User: The target is a bacterial pyridoxamine 5'-phosphate oxidase N-terminal domain-containing protein: MPVTQSDIAPLTDAALWGYLEKAKTMRLATVTGRQAIEVSPIWFVVRLETIYFPIDPTVGDPGRAATPASRHLPVLDSNKGRVSAVIDDGEDLTNFRGVQLAGKASAVENSNLTEELLDLVLEKYFYIGHPHLEHYLSRGAVELRRWFCLVPDRIDGWDRRLLPQPPILERRILPPHLRGND

The starting minibinder is: MERFDLDDFDDLSRLLDEEYRLQSRVARARGPGPYEFDGVTVEVSGPPPPYFSYRYPLSKVKQS

Here is the predicted structure of the unmutated complex.
Amino acid sequence: MPVTQSDIAPLTDAALWGYLEKAKTMRLATVTGRQAIEVSPIWFVVRLETIYFPIDPTVGDPGRAATPASRHLPVLDSNKGRVSAVIDDGEDLTNFRGVQLAGKASAVENSNLTEELLDLVLEKYFYIGHPHLEHYLSRGAVELRRWFCLVPDRIDGWDRRLLPQPPILERRILPPHLRGND
Amino acid sequence: MERFDLDDFDDLSRLLDEEYRLQSRVARARGPGPYEFDGVTVEVSGPPPPYFSYRYPLSKVKQS
């Protein structure tokens, strides 16, 4: 069941950025080719009230398949490309909190900044002994990794815990096609 | 892309609703590749994240 603007309470700027610093996954959406919308879950970090995210173009070492998220790269590299993103808590359609952003992306090529961004990703998503850490830090992966910042012209946030009952309760008991689990 | 507005929260929210409907089937997918579920192409890869990408044909999302 889709969430509409009429179903949400707006967030303050402080609540927005506080939420973004803790949230784990961004769903990045672009129009690819002429006929499709591509949506990928992407890791992201916040630095100085700006959202940055990496795209790894390939899986693993040389000769690898392109990652699914690499399909966004033509749009992300375009100064005319349009992106949208949703960041939420949700593991179901009744998402209690979330942020929607729309705008464009800008490539980050400054190596001092990309080193800081990598450190932020490691702090946010990795731990000592993480099964993917060695691969993520391999020289090939680091050298190929693309970095972008979102340049939004629109940011909207919601927190359904702030809405009066019962709309929140109704949506919570009517999960997405969990009512008709495939 | 006549009726779908990537900037419109209601339009994007409909895509996310579809994603949630597909999540259990995507979670049971084993191995890399494109999978087709109800007209949505789901690309799956191995590590590192992200492991998934959903491709929605515009005809799928253009309901009035």

Where does it sit?

Reply: All structures and binding effects here are inferred by computation, not observed. The binder's third strand pairs with the target's strand at Ile37 and Val39. Its first helix and the preceding loop cover the neighbouring sheet, around target Arg27, Val86 and Gln100.

User: Binder Glu19, in the first helix, forms a salt bridge with target Arg27. Would Glu19→Gln disrupt binding?

Reply: No, predicted binding looks undisturbed. The pose shifts and Gln19 only grazes target Arg27 and Val39, so the bridge seems dispensable. The starting design remains the incumbent, the best so far.

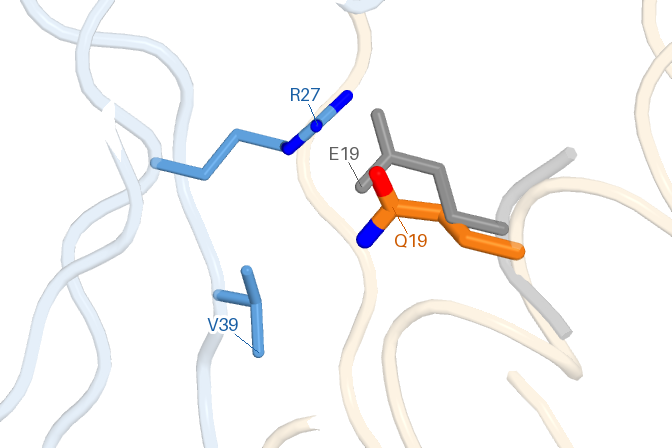
Glu19→Gln near target Arg27 and Val39, with the old side chain gray, the new one orange and target residues blue. Only one of the repeated predictions is pictured each time, with dashes for its possible hydrogen bonds; a bond that most other predictions lack is treated as absent in the text.

User: Leu16, in the same helix, rests against target Arg27 and Val86. Would the Leu16→Met mutant bind weaker than the incumbent, or stronger?

Reply: Stronger, by prediction, and it becomes the incumbent. Met16 keeps Val86, while a shifted pose brings binder Leu15 and Tyr54 against target Val39. Flexible methionine may let these hydrophobic surfaces settle together.

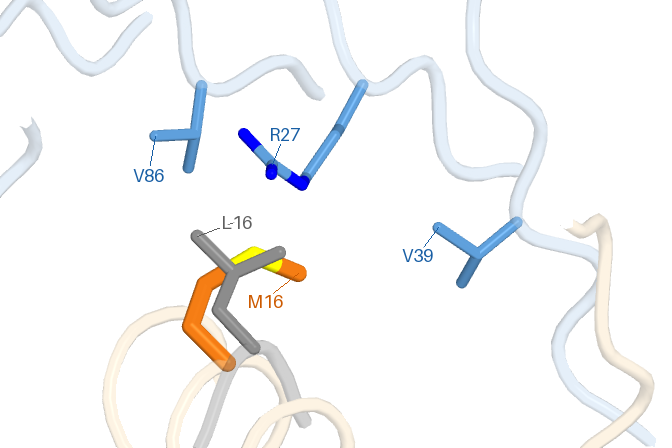
Leu16→Met with target Arg27, Val39 and Val86.

User: Helical Ser13 only brushes target Gln100. So if I introduce Ser13→Gly, does binding go down?

Reply: Yes, it is predicted to drop, so Ser13 stays. Glycine still brushes Gln100, but the newly gained packing on target Val39 disappears. Glycine's flexibility may loosen the helix.

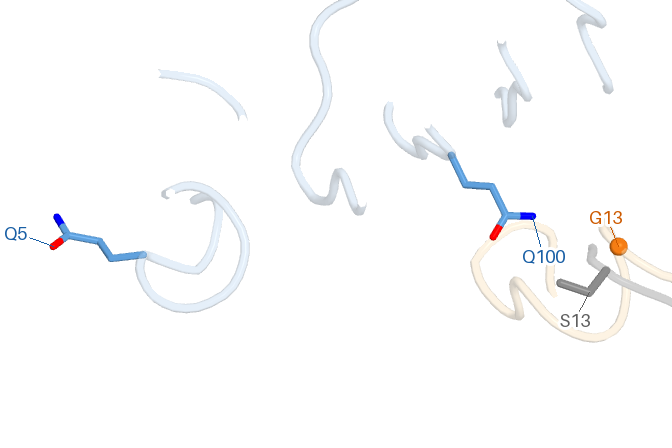
Ser13→Gly with target Gln5 and Gln100.

User: Loop residue Asp7 pairs with target Arg82. Arg55, in the third strand, pairs with target Glu38 and touches Ala36, near the like-charged Arg71. Does Asp7→Phe with Arg55→Tyr improve affinity?

Reply: No, predicted affinity drops sharply, and the mutant is discarded. No reliable binding arrangement emerges. Neither aromatic can form a salt bridge, and their bulk may also interfere.

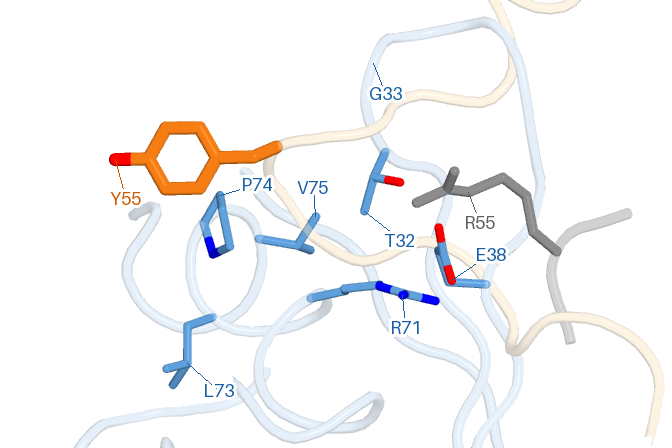
Arg55→Tyr laid onto the earlier design's pose, near target Glu38, Arg71 and Leu73.

User: After Asp7→Met and Arg55→Ala at those same positions, does the binder hold on more or less avidly?

Reply: Far less avidly, the prediction suggests, again without a dependable pose, so the incumbent stands. Since slimmer replacements also fare badly, lost charge pairing is a likelier explanation than crowding. Which position matters more is unresolved.

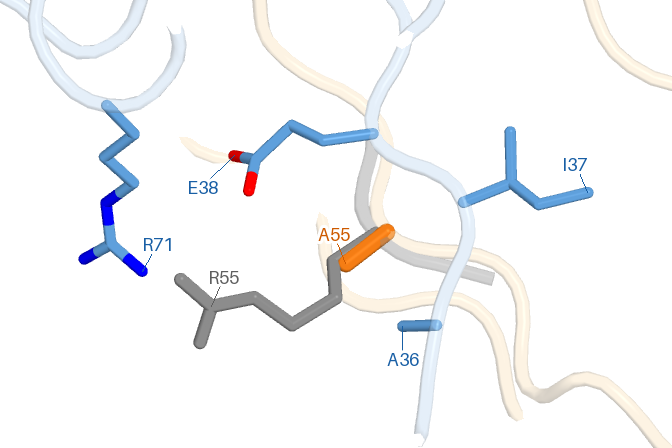
Arg55→Ala with target Ala36, Ile37, Glu38 and Arg71.

User: Loop residue Leu58 touches target Gln35, Ala36 and Ile37, with a backbone hydrogen bond to Gln35. Would Leu58→Glu disrupt binding?

Reply: No, modelled binding looks undisturbed, and Leu58 stays. Glutamate keeps the Gln35 contact and backbone bond but leaves Ala36 and Ile37, suggesting that leucine's extra packing adds little.

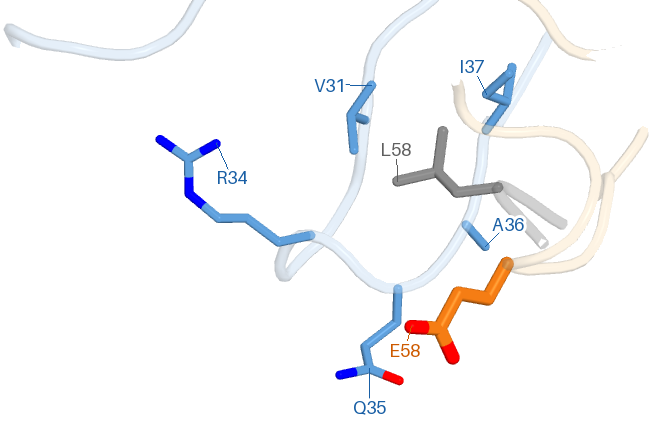
Leu58→Glu with target Gln35, Ala36 and Ile37.

User: Glu19 still pairs with target Arg27, and Gln63 in the tail has no lasting contact. Would Glu19→Thr with Gln63→Arg bind weaker or stronger?

Reply: Stronger is the prediction, and both mutations enter the incumbent. Thr19 lies against target Val39, and binder Tyr20 now meets Arg27. Threonine's methyl group plausibly suits valine, although Arg63 could contribute despite making no persistent contact.

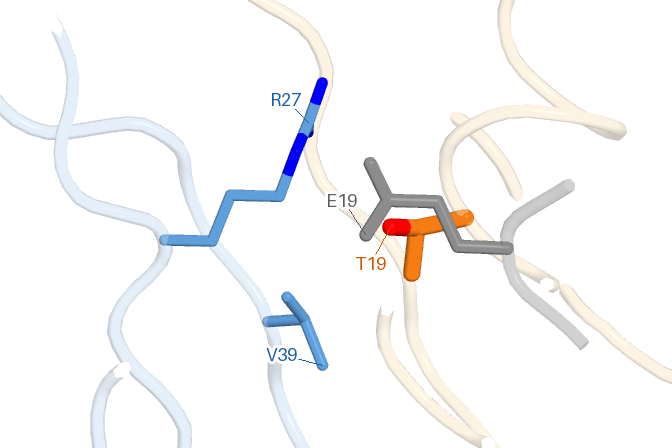
Glu19→Thr with target Arg27 and Val39.

User: Strand residue Tyr54 lies on target Val39, and their backbones hydrogen-bond. If I introduce Tyr54→Phe, does binding go down?

Reply: No, computed binding goes up, making this the incumbent. Phenylalanine makes the same contacts, so they don't explain the gain. Perhaps a ring without a hydroxyl is easier to bury beside valine.

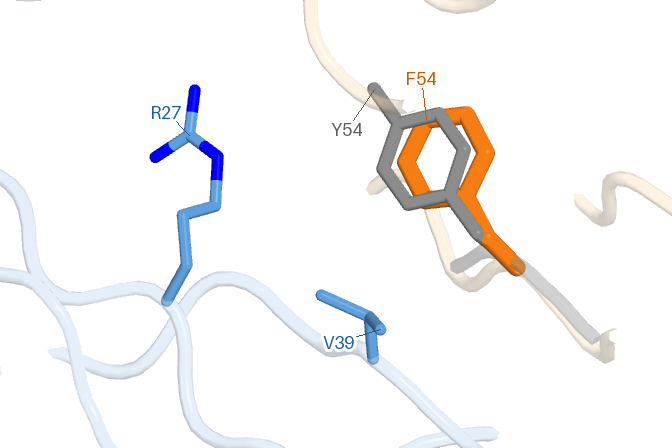
Tyr54→Phe with target Arg27 and Val39.

User: Next to that ring on target Val39, binder Ser53 hydrogen-bonds to target Ser40 and touches Pro68. Does Ser53→Arg with Phe54→Leu improve affinity?

Reply: No, expected affinity drops, and neither is kept. Arg53 gains a salt bridge to target Glu38 but approaches positive Arg71, while binder Glu43 and Ser45 leave target Pro68. Leu54 keeps the backbone bond but loses the Val39 packing. Repulsion, crowding or the missing ring could be responsible.

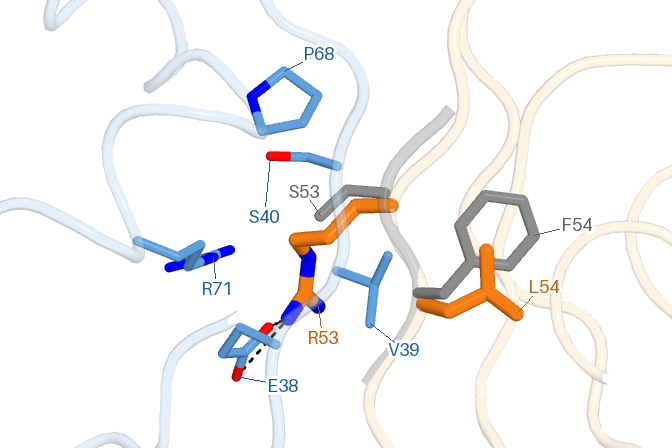
Ser53→Arg and Phe54→Leu with target Glu38, Val39, Ser40, Pro68 and Arg71.

User: Strand residue Tyr51 skims target Pro41 and Trp43, and Leu58 touches target Gln35. After Tyr51→Leu and Leu58→Ala, is binding more or less avid?

Reply: More avid in the model, so both are carried forward. Leu51 settles against Pro41 and Ala58 retains Gln35, though binder Ser53 loses its bond to target Ser40. Leucine may fit the nonpolar proline better, but the two effects can't be separated.

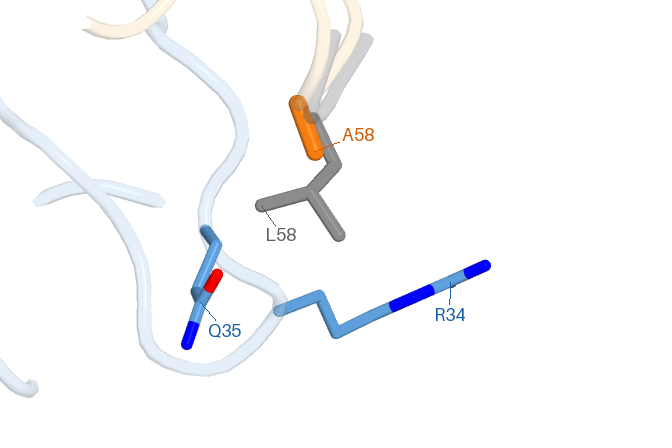
Leu58→Ala with target Arg34 and Gln35.

User: Loop residue Pro47 grazes target His132, and Ala58 rests on target Gln35. Would Pro47→Gly with Ala58→Glu disrupt binding?

Reply: No, predicted binding is about the same, and the incumbent stays. Gly47 loses its light contact, while Glu58 still meets Gln35. Both positions appear tolerant.

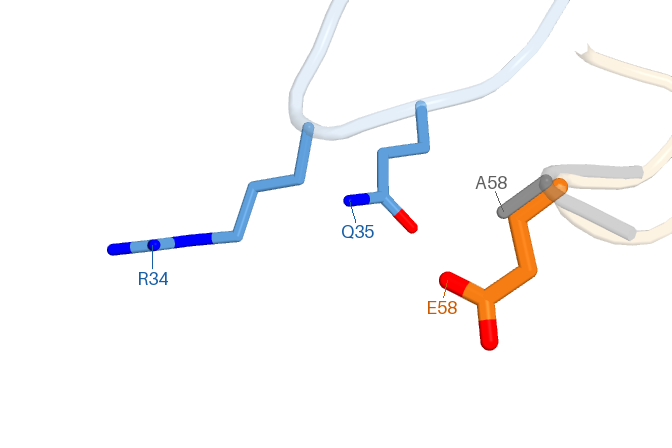
Ala58→Glu with target Arg34 and Gln35.

User: Lys60, in the tail, scarcely reaches target Ile37. Would Lys60→Phe bind weaker or stronger?

Reply: Probably neither; the predictions are roughly equal, so Lys60 remains. Binder Thr19 regains contact with target Val39, but the ring itself hardly reaches Ile37 and presumably buries little surface.

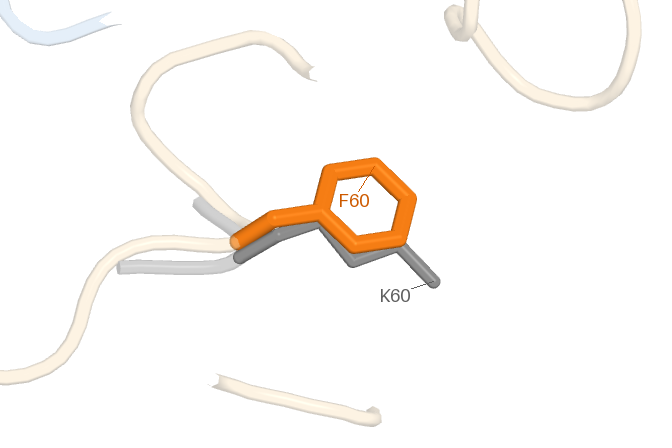
Lys60→Phe, with no target residue close enough to draw.

User: Phe9, in the first helix, covers target Gln100, Leu101, Arg154 and Asp156, while Ala58 touches target Gln35. If I introduce Phe9→Leu and Ala58→Leu, does binding go down?

Reply: Yes, it drops steeply in the prediction, and both are rejected. Leu9 reaches only target Gln5 and Gln100. Leu58 regains target Ile37 and the backbone bond to Gln35. Earlier incumbents accommodated Leu58, so suspicion falls on losing the broad ring.

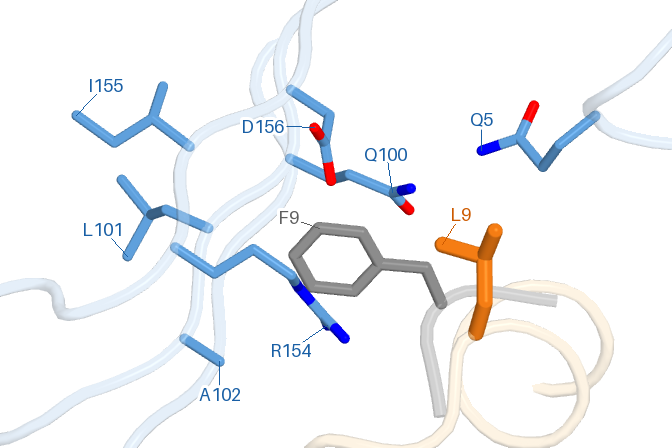
Phe9→Leu with target Gln5, Gln100, Leu101, Arg154 and Asp156.

User: Asp7 pairs with target Arg82, and its backbone bonds to target Arg154. Strand residue Phe52 brushes target Val39 and Pro41. Does Asp7→Glu with Phe52→Tyr improve affinity?

Reply: Yes, computed affinity improves, giving a new incumbent. Glu7 preserves both interactions, and Tyr52 stays peripheral. Binder Phe9 gains target Ala102, and Tyr20 packs against target Asp88. The longer acid may let the helix seat better, though either mutation could be responsible.

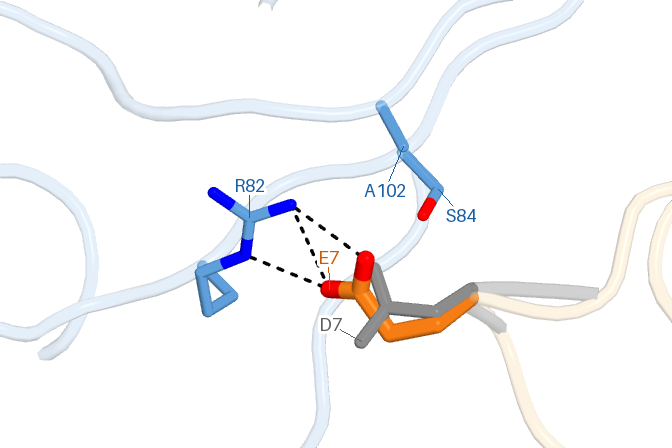
Asp7→Glu with target Arg82, Ser84 and Ala102.

User: Phe4, in the opening loop, leans on target Ile37. After Phe4→Tyr, is binding more or less avid?

Reply: Apparently neither; modelled binding looks unchanged, and Phe4 is retained. Tyrosine's ring meets Ile37 too, and its hydroxyl finds no evident partner.

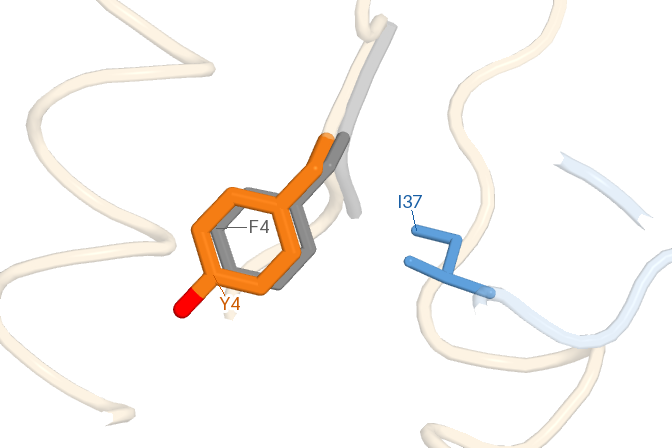
Phe4→Tyr with target Ile37.

User: Phe9 now spans target Gln100 to Ala102, plus Arg154 and Asp156. Its neighbour Asp10 grazes target Gln5. Would Phe9→Leu with Asp10→Asn disrupt binding?

Reply: Yes, binding is predicted to weaken, so the incumbent stands. Leu9 holds only Gln100, and Asn10 has no lasting contact. Both Leu9 mutants lose coverage of this patch, which implicates the ring, although neither changes it alone.

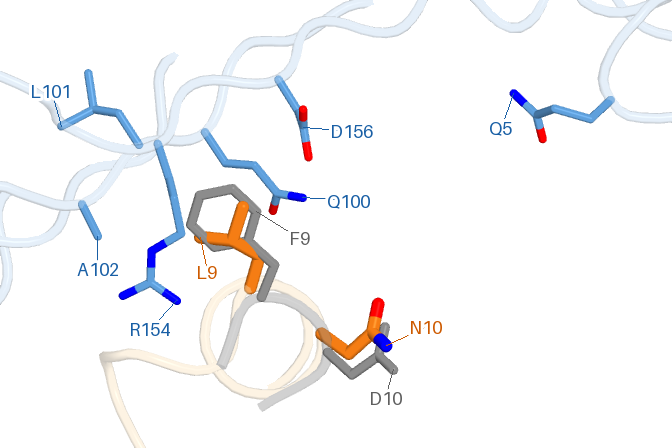
Phe9→Leu and Asp10→Asn with target Gln5, Gln100, Ala102, Arg154 and Asp156.

User: Loop residues Gly46 and Pro48 make no persistent target contact. Would Gly46→Pro with Pro48→Asp bind weaker or stronger?

Reply: Probably neither; the computed result is roughly equal, and they aren't adopted. Both stay clear of the target. Elsewhere, binder Gln23 gains a hydrogen bond to target Glu91 while Phe54 loses its packing on target Val39, changes that may offset each other.

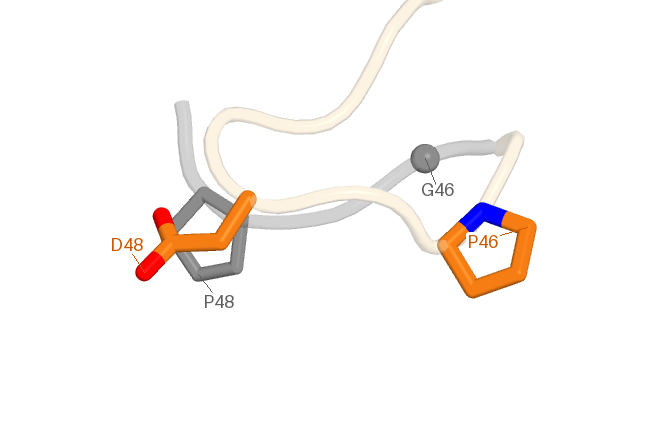
Gly46→Pro and Pro48→Asp, with no target residue near enough to show.

User: Which design is best overall?

Reply: The incumbent carrying Asp7→Glu, Leu16→Met, Glu19→Thr, Tyr51→Leu, Phe52→Tyr, Tyr54→Phe, Leu58→Ala and Gln63→Arg. It is predicted to bind far better than the start, with a confidently modelled interface.

Its sequence is: MERFDLEDFDDLSRLMDETYRLQSRVARARGPGPYEFDGVTVEVSGPPPPLYSFRYPASKVKRS

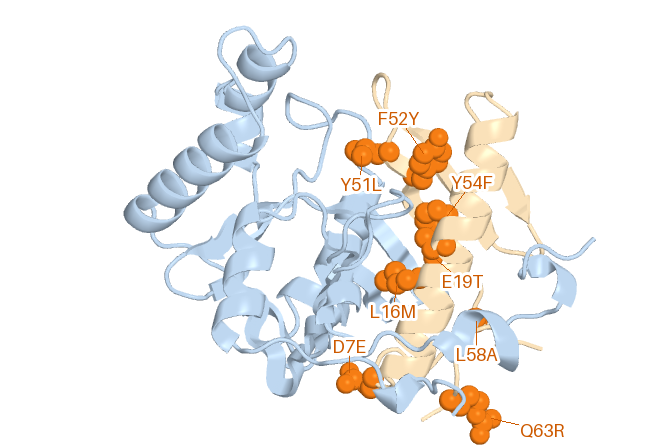
The final complex, with the target pale blue, the binder pale orange and side chains that differ from the start as orange spheres.

User: What does this target want from a binder?

Reply: The predictions favor a strand whose backbone pairs with target Ile37 and Val39, surrounded by nonpolar packing. That means binder Phe54 on Val39, Met16 between Val39 and Val86, and a broad aromatic at position 9 across target Gln100, Leu101, Ala102, Arg154 and Asp156. Binder Thr19 and Leu51 also appear suitable, though each arrives with another mutation.

They also favor an acid at binder position 7 facing target Arg82, and arginine at 55 facing target Glu38. Binder positions 4, 46 to 48, 58 and 60 seem to tolerate the substitutions tried.

The changes to avoid, by these predictions, are removing both of those salt bridges, shrinking Phe9, putting glycine at helical position 13, and combining leucine at 54 with arginine at 53, beside the target's Arg71.